The starting design was an antibody Fv directed against a cell surface protein from Fusobacterium, and it lay across a largely helical, acidic face of that target.

Target sequence: MMLVFWKVLGAISLFNLLKPNQNDSNLNYEIEELKEKVNYLERDKKRSELKKEIKNLKYNISKIDREIDNWDCGVEAPYFQNLCEEVAQLELKLFKLEHKLEHLDSYY

Starting design: VH: EVQLVESGGGLVQPGGSLRLSCAASGFFILGRIIHWVRQAPGKGLEWVAAIRPVFGEIYYADSVKGRFTISADTSKNTAYLQMNSLRAEDTAVYYCSRGRLFGPFDVWGQGTLVTVSS VL: DIQMTQSPSSLSASVGDRVTITCRASQDINNRLAWYQQKPGKAPKLLIYSATSLQSGVPSRFSGSRSGTDFTLTISSLQPEDFATYYCQQLYSISTTFGQGTKVEIK

Predicted starting complex, target first:
């Protein structure tokens, strides 16, 4: 993302330097417009990555839930206790990720 | 079949005590959060208490804190609500329900009526 | 405490009508909102979770939407069996709270 930002700014800056009659207010407007586009793209990428992570986490939780729901040994077994603890920790992680995603969506 | 069944409701005088039970079948309460929710006659739903048995985490609404105690016996797959120092405003149908951390209540019992009156 | 303000308190509608019920949270609650249906003498039934997700077994005429702290339950074509009271619930805090309910009566 940052490399794309510099390439775009570099190309626009070079183009404006080669235009003999361009005034500084036009260049400043173009720079601010590009900064807004880059900021939008970075947020969109973060949002997409968070959505993928959340989807994977929901899948992992559902796998452990099926093992818990199909448990056929005693509930005192250490392995069963560990499954229930693991799903509880993953649920907290899911809550935190969904909160982070919401903060990104609030800028739209 | 996933089911919750409440019991132990009845008529009690103010200042009295009752113990409600919430028996689960078709799933293990150790892996879930069990809630109590009450509904006064003709009124809306009010959350009362929650227990997360795997960590022993317990939470209460301010209206019942110090008077009610939620507990669980994972070997019997049953949650309990001990209600002490009962008041007329505690009169309600008491439901137990199942959820995940910050998740919706997807299974509810049929409810048990608690009436607190002189 | 997070307050959930539900409107209207009651409404009457005909079979086939589009019905809209709203719920406003007193603060940001993310998408942590559920909708329930309750018929007289029965326990609540989960309809919508995470603000917009339809619970398994719930008819597709039910839908949920969100705009900021405003949440909406929509019944696209009201059926006779939809006569009930509807509640929203915030699930953002452990001290979960419900809206006061909306009674839907069928003409």

Binder residues carry H: or L: for the heavy or light chain and are numbered sequentially along each; target residues have no prefix. H:Phe28 and H:Leu30 covered a hydrophobic patch around Phe80, H:Arg52 and H:Arg100 formed salt bridges with Glu91, and the light chain lay against the stretch from Phe95 to Glu102. All structures and binding outcomes here were predicted rather than measured. Each variant was compared with the baseline, the best design up to that point.

## Variant 1

The first mutations were H:valine 54 to tyrosine and H:leucine 101 to arginine. The valine had touched Cys84 and Glu85, the leucine Glu91 and Leu92. Swapping in the pair left a weaker predicted binder. It could not be placed reliably on the target, so contacts offered no explanation.

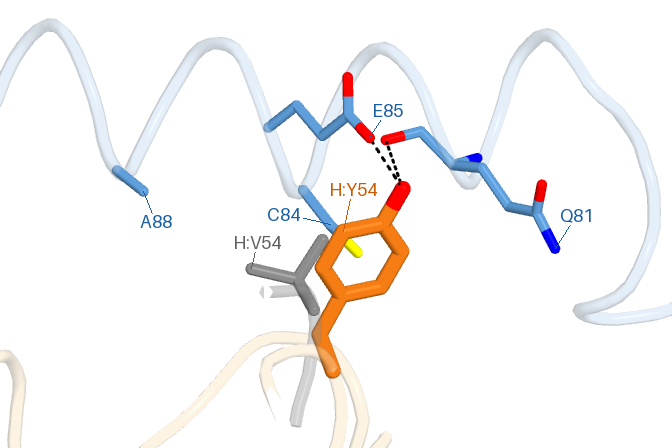
H:valine 54 to tyrosine near Cys84 and Glu85, with the old side chain gray, the new one orange and target residues blue. In every panel, a dashed line is a polar contact in that particular model; the description keeps to bonds found in a majority of the models.

## Variant 2

This variant combined H:phenylalanine 55 to tyrosine, H:phenylalanine 102 to proline and L:arginine 32 to tyrosine. H:Phe55 had rested on Glu85 and Ala88 and the others on Phe95, with the arginine also pairing with Glu98. The predicted effect was to reduce binding. Both tyrosines made hydrogen bonds, which perhaps failed to offset the loss of that salt bridge and of packing by H:Leu101.

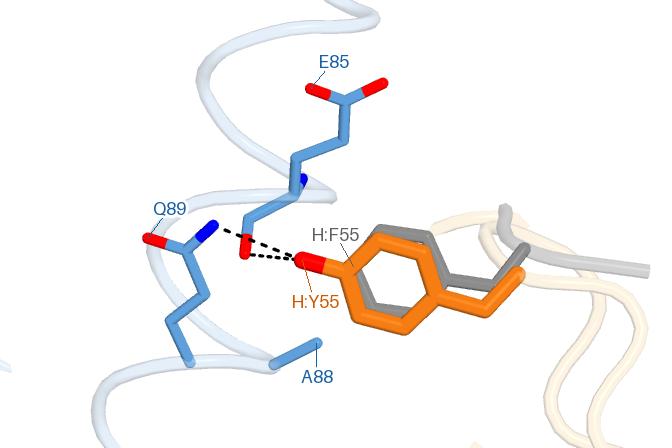
H:phenylalanine 55 to tyrosine beside Glu85, Ala88 and Gln89.

## Variant 3

Next came H:phenylalanine 28 to tyrosine, L:asparagine 30 to aspartate and, again, L:arginine 32 to tyrosine. The phenylalanine had covered Trp71, Val75 and Phe80, while the asparagine had met Glu98 and Glu102. Predicted binding was higher, and this became the baseline. H:Tyr28 kept the ring packing and added a hydrogen bond to the Trp71 backbone, while L:Asp30 bonded to His99 and L:Tyr32 to Glu98. Any of these may have helped.

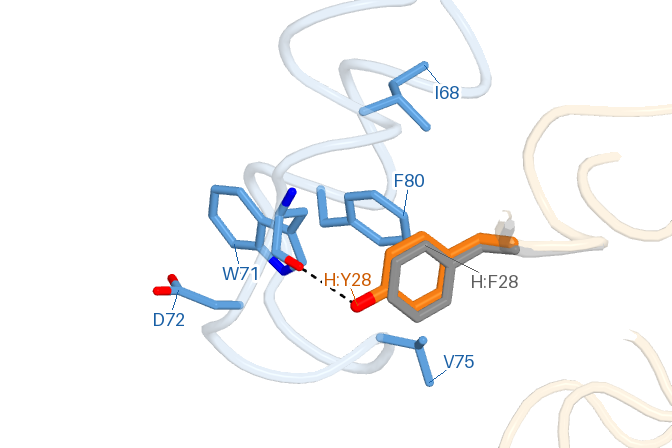
H:phenylalanine 28 to tyrosine among Trp71, Val75 and Phe80.

## Variant 4

H:tyrosine 28 to isoleucine and H:leucine 30 to asparagine altered two neighbors of Phe80, and L:aspartate 30 to tyrosine altered the partner of His99. Binding was expected to fall far below the baseline. H:Ile28 only grazed the patch, H:Asn30 set a polar group against Val75 and Phe80, and L:Tyr30 packed without hydrogen bonding. Poorer hydrophobic coverage probably contributed.

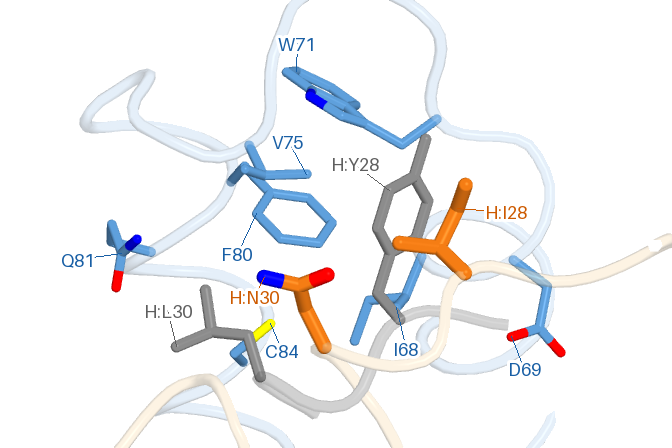
H:tyrosine 28 to isoleucine and H:leucine 30 to asparagine near Trp71, Phe80 and Cys84.

## Variant 5

H:glycine 31 to alanine accompanied L:tyrosine 92 to isoleucine. The glycine had only brushed Cys84 and Val87, the tyrosine Phe95 and His99. With both in place, the modelled target was engaged better, and both were carried forward. H:Ala31 packed against Ile68 and Cys84, plausibly filling a small gap, while L:Ile92 made no consistent contact.

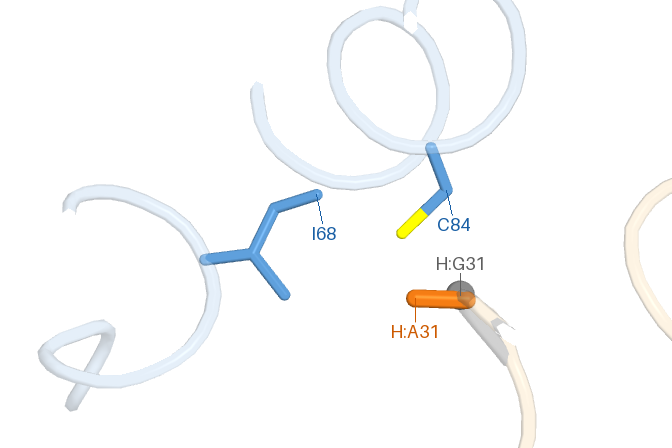
H:glycine 31 to alanine beside Ile68 and Cys84.

## Variant 6

H:tyrosine 28 to isoleucine, at the Trp71 patch, was paired with H:phenylalanine 55 to methionine, over Glu85 and Ala88. These swaps left a much weaker predicted binder. The isoleucine retained only Phe80 and the methionine only Ala88. A second large loss with H:Ile28 suggested that a short, branched side chain could not span the patch.

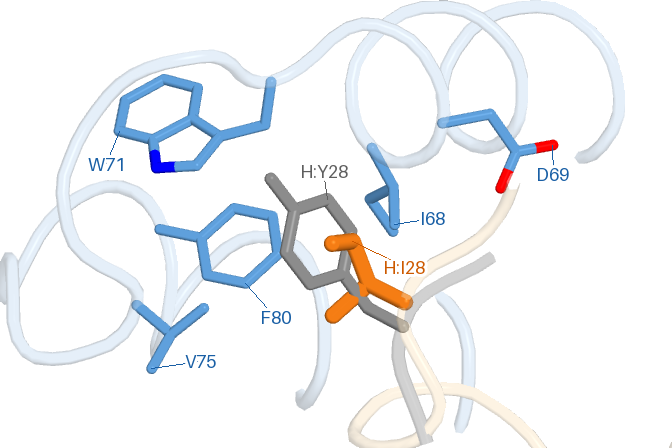
H:tyrosine 28 to isoleucine near Trp71, Val75 and Phe80.

## Variant 7

The mutations were H:arginine 100 to histidine and L:aspartate 30 to leucine. The arginine had bridged Asp65 and Glu91, and the aspartate had bonded to His99. Their computed effect was to reduce binding. H:His100 hydrogen-bonded to Glu91 and H:Arg32 picked up Asp65 and Asp69, but L:Leu30 could only pack. Lost polar contacts at either site may have been responsible.

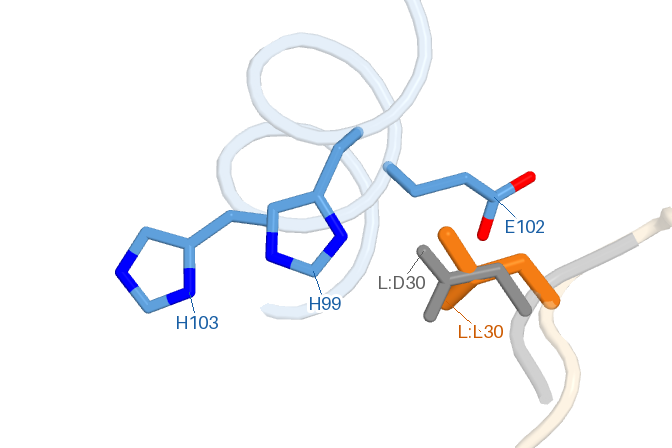
L:aspartate 30 to leucine beside His99, Glu102 and His103.

## Variant 8

H:phenylalanine 102 to leucine changed a contact with Phe95, and L:asparagine 31 to serine a marginal one with Glu102. Predicted binding held steady, and the baseline stayed. Leucine still reached Phe95, suggesting that a ring was dispensable there.

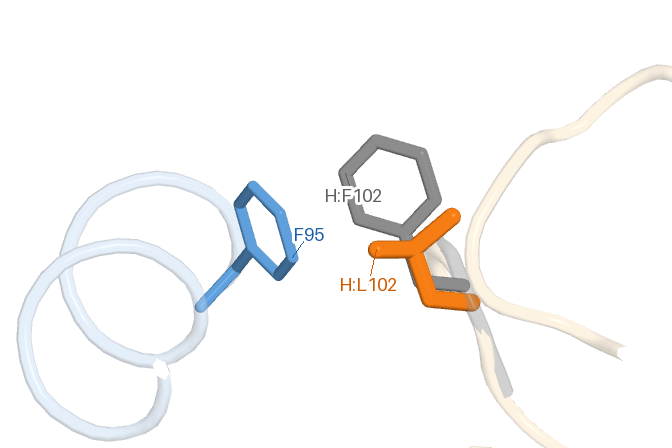
H:phenylalanine 102 to leucine beside Phe95.

## Variant 9

H:arginine 100 to histidine returned with H:leucine 101 to glycine and L:aspartate 28 to serine. The heavy-chain pair had covered Asp65, Glu91 and Leu92, and the aspartate had skimmed His103. Binding was expected to stay level with the baseline, which was retained. The histidine made little contact, but glycine kept a backbone hydrogen bond to Glu91. Salt bridges from H:Arg32 to Asp65 and Asp69 possibly compensated.

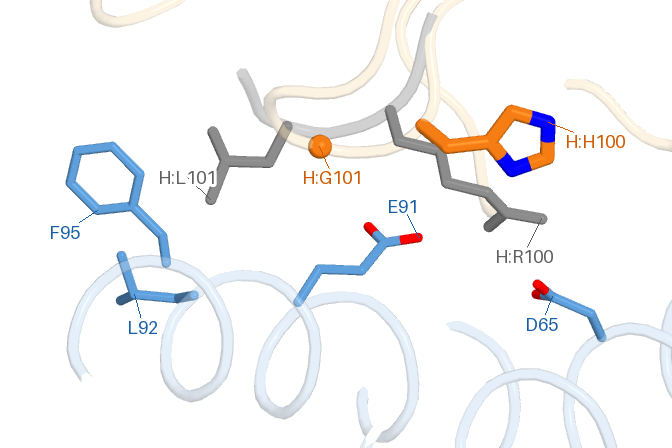
H:arginine 100 to histidine and H:leucine 101 to glycine near Asp65, Glu91 and Leu92.

## Variant 10

H:leucine 101 to tryptophan, L:aspartate 30 to serine and L:tyrosine 32 to glutamate replaced partners of Leu92, His99 and Glu98, respectively. With these in place, predicted engagement was worse than the baseline's. Both new light-chain residues bonded to His99, while tryptophan scarcely met the target. Its bulk, or the added negative charge near Glu98, may have been unfavorable.

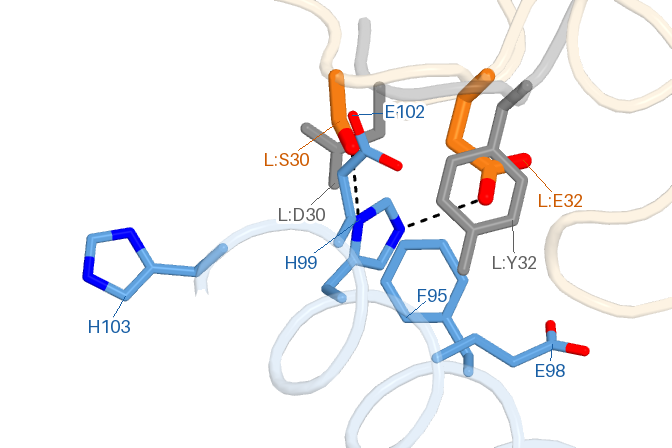
L:tyrosine 32 to glutamate and L:aspartate 30 to serine near Phe95, Glu98 and His99.

## Variant 11

H:arginine 100 to methionine and H:leucine 101 to alanine changed adjacent residues that both contacted Glu91. The exchange left a far weaker predicted binder with no dependable pose. Without contacts the cause remained uncertain, although methionine lacks the hydrogen-bond donors that arginine and histidine can offer an acidic surface.

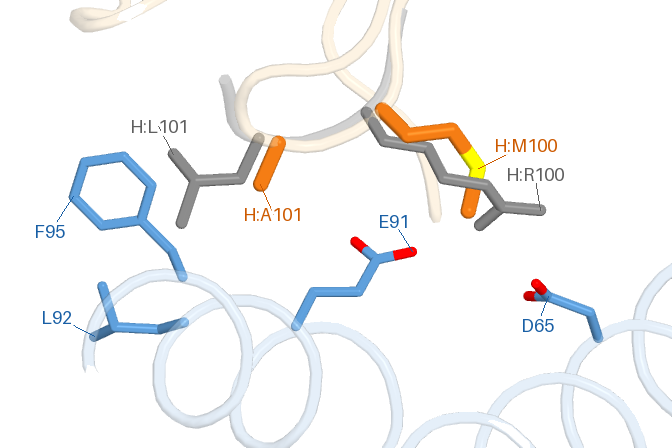
H:arginine 100 to methionine and H:leucine 101 to alanine near Asp65, Glu91 and Leu92.

## Variant 12

H:phenylalanine 55 to leucine and H:phenylalanine 102 to asparagine replaced one ring on Glu85 and Ala88 and another on Phe95. The predicted effect was to improve binding, and both entered the baseline. The smaller residues still touched Ala88 and Phe95, and L:Asp28 gained a hydrogen bond to His103. Since H:Arg52 and H:Leu101 lost hydrogen bonds, the contacts did not clearly explain the gain.

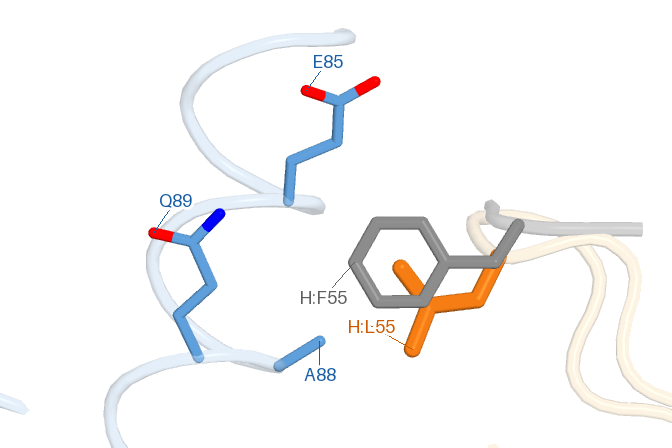
H:phenylalanine 55 to leucine beside Glu85, Ala88 and Gln89.

## Variant 13

H:valine 54 to phenylalanine, over Cys84 and Glu85, was combined with H:leucine 55 to phenylalanine, over Ala88. Computed binding was lower. H:Phe54 additionally reached Gln81, but H:Arg52, H:Leu101 and L:Asp28 lost contacts, as though the adjacent rings had shifted the binder.

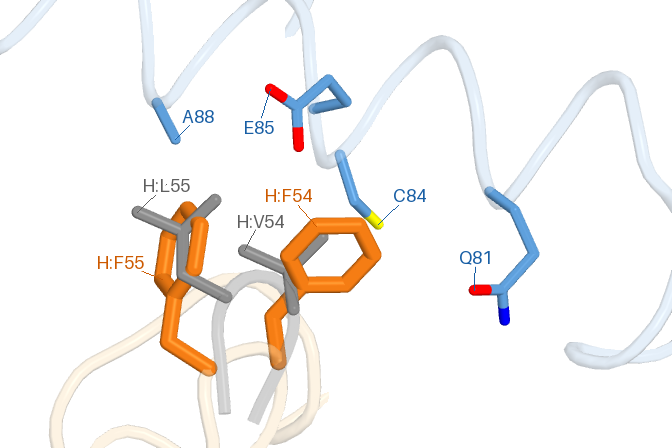
H:valine 54 to phenylalanine and H:leucine 55 to phenylalanine near Gln81, Cys84, Glu85 and Ala88.

## Variant 14

H:phenylalanine 27 to tyrosine altered a residue without stable target contact, and L:aspartate 28 to glutamate altered one bonded to His103. Binding was expected to remain level, and neither was kept. H:Tyr27 remained unengaged, and L:Glu28 lost the bond and approached the like-charged Glu102. A new salt bridge from H:Arg32 to Asp65 perhaps balanced this.

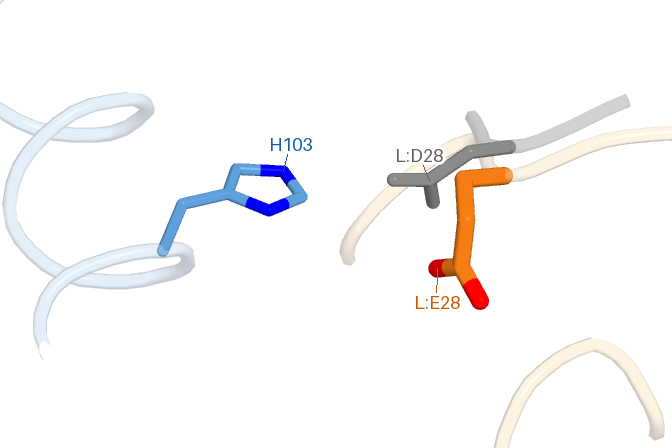
L:aspartate 28 to glutamate beside His103.

## Variant 15

H:valine 54 to glutamine and L:isoleucine 92 to glutamine were made together. The valine had rested on Cys84 and Glu85, and the isoleucine by now on Phe95. With both in place, the modelled target was engaged far less well. H:Gln54 kept the same neighbors, L:Gln92 hardly reached Phe95, and H:Arg52 lost its packing against Ala88. Burying polar amides without hydrogen-bond partners may have been costly.

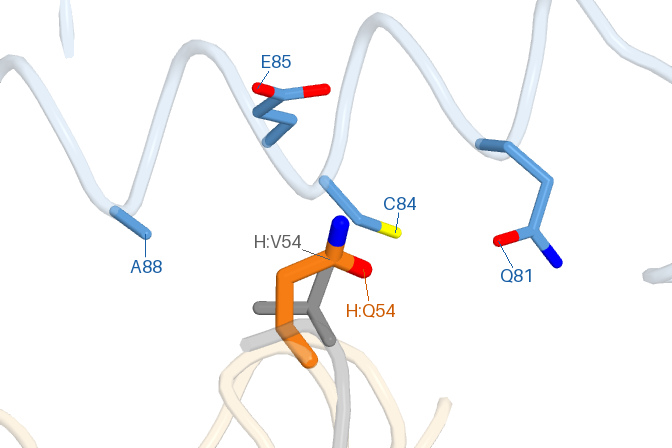
H:valine 54 to glutamine near Cys84 and Glu85.

## What the predictions favored

The best design overall was variant 12, which included the mutations of variants 3 and 5 and was predicted to bind far better than the start, with a confidently modelled interface.

Final design: VH: EVQLVESGGGLVQPGGSLRLSCAASGFYILARIIHWVRQAPGKGLEWVAAIRPVLGEIYYADSVKGRFTISADTSKNTAYLQMNSLRAEDTAVYYCSRGRLNGPFDVWGQGTLVTVSS VL: DIQMTQSPSSLSASVGDRVTITCRASQDIDNYLAWYQQKPGKAPKLLIYSATSLQSGVPSRFSGSRSGTDFTLTISSLQPEDFATYYCQQLISISTTFGQGTKVEIK

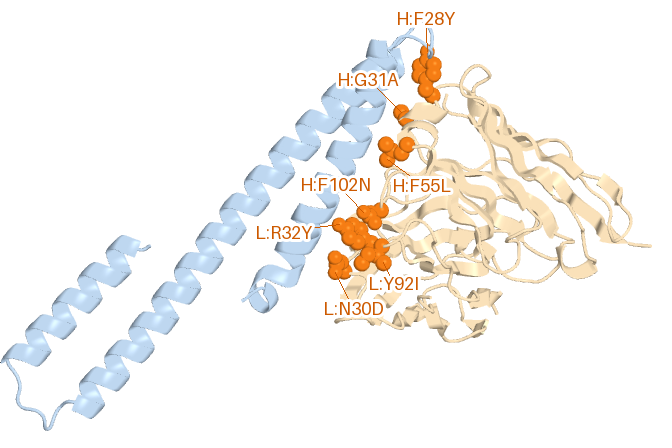
The final complex, with the target pale blue, the binder pale orange and side chains differing from the start shown as orange spheres.

Because mutations always came in groups, preferences at single positions remained inferences. The predictions favored tyrosine at H:28, supported by H:Leu30 and a small H:Ala31, on the patch formed by Ile68, Trp71, Val75 and Phe80. Compact aliphatic residues at H:54 and H:55 suited the helix from Cys84 to Ala88. H:Arg52 and H:Arg100 paired with Glu91 while H:Leu101 packed alongside, although histidine and glycine at H:100 and H:101 were tolerated in one combination. Around Phe95, the favored design used L:Tyr32 and L:Ile92 and needed no ring at H:102. Aspartates at L:28 and L:30 hydrogen-bonded to the target's histidines, and L:Arg66 paired with Glu102.

The predictions disfavored combinations containing isoleucine at H:28, bulky or polar residues at H:54, large residues at H:101, or leucine or tyrosine at L:30, as well as methionine at H:100 paired with alanine at H:101.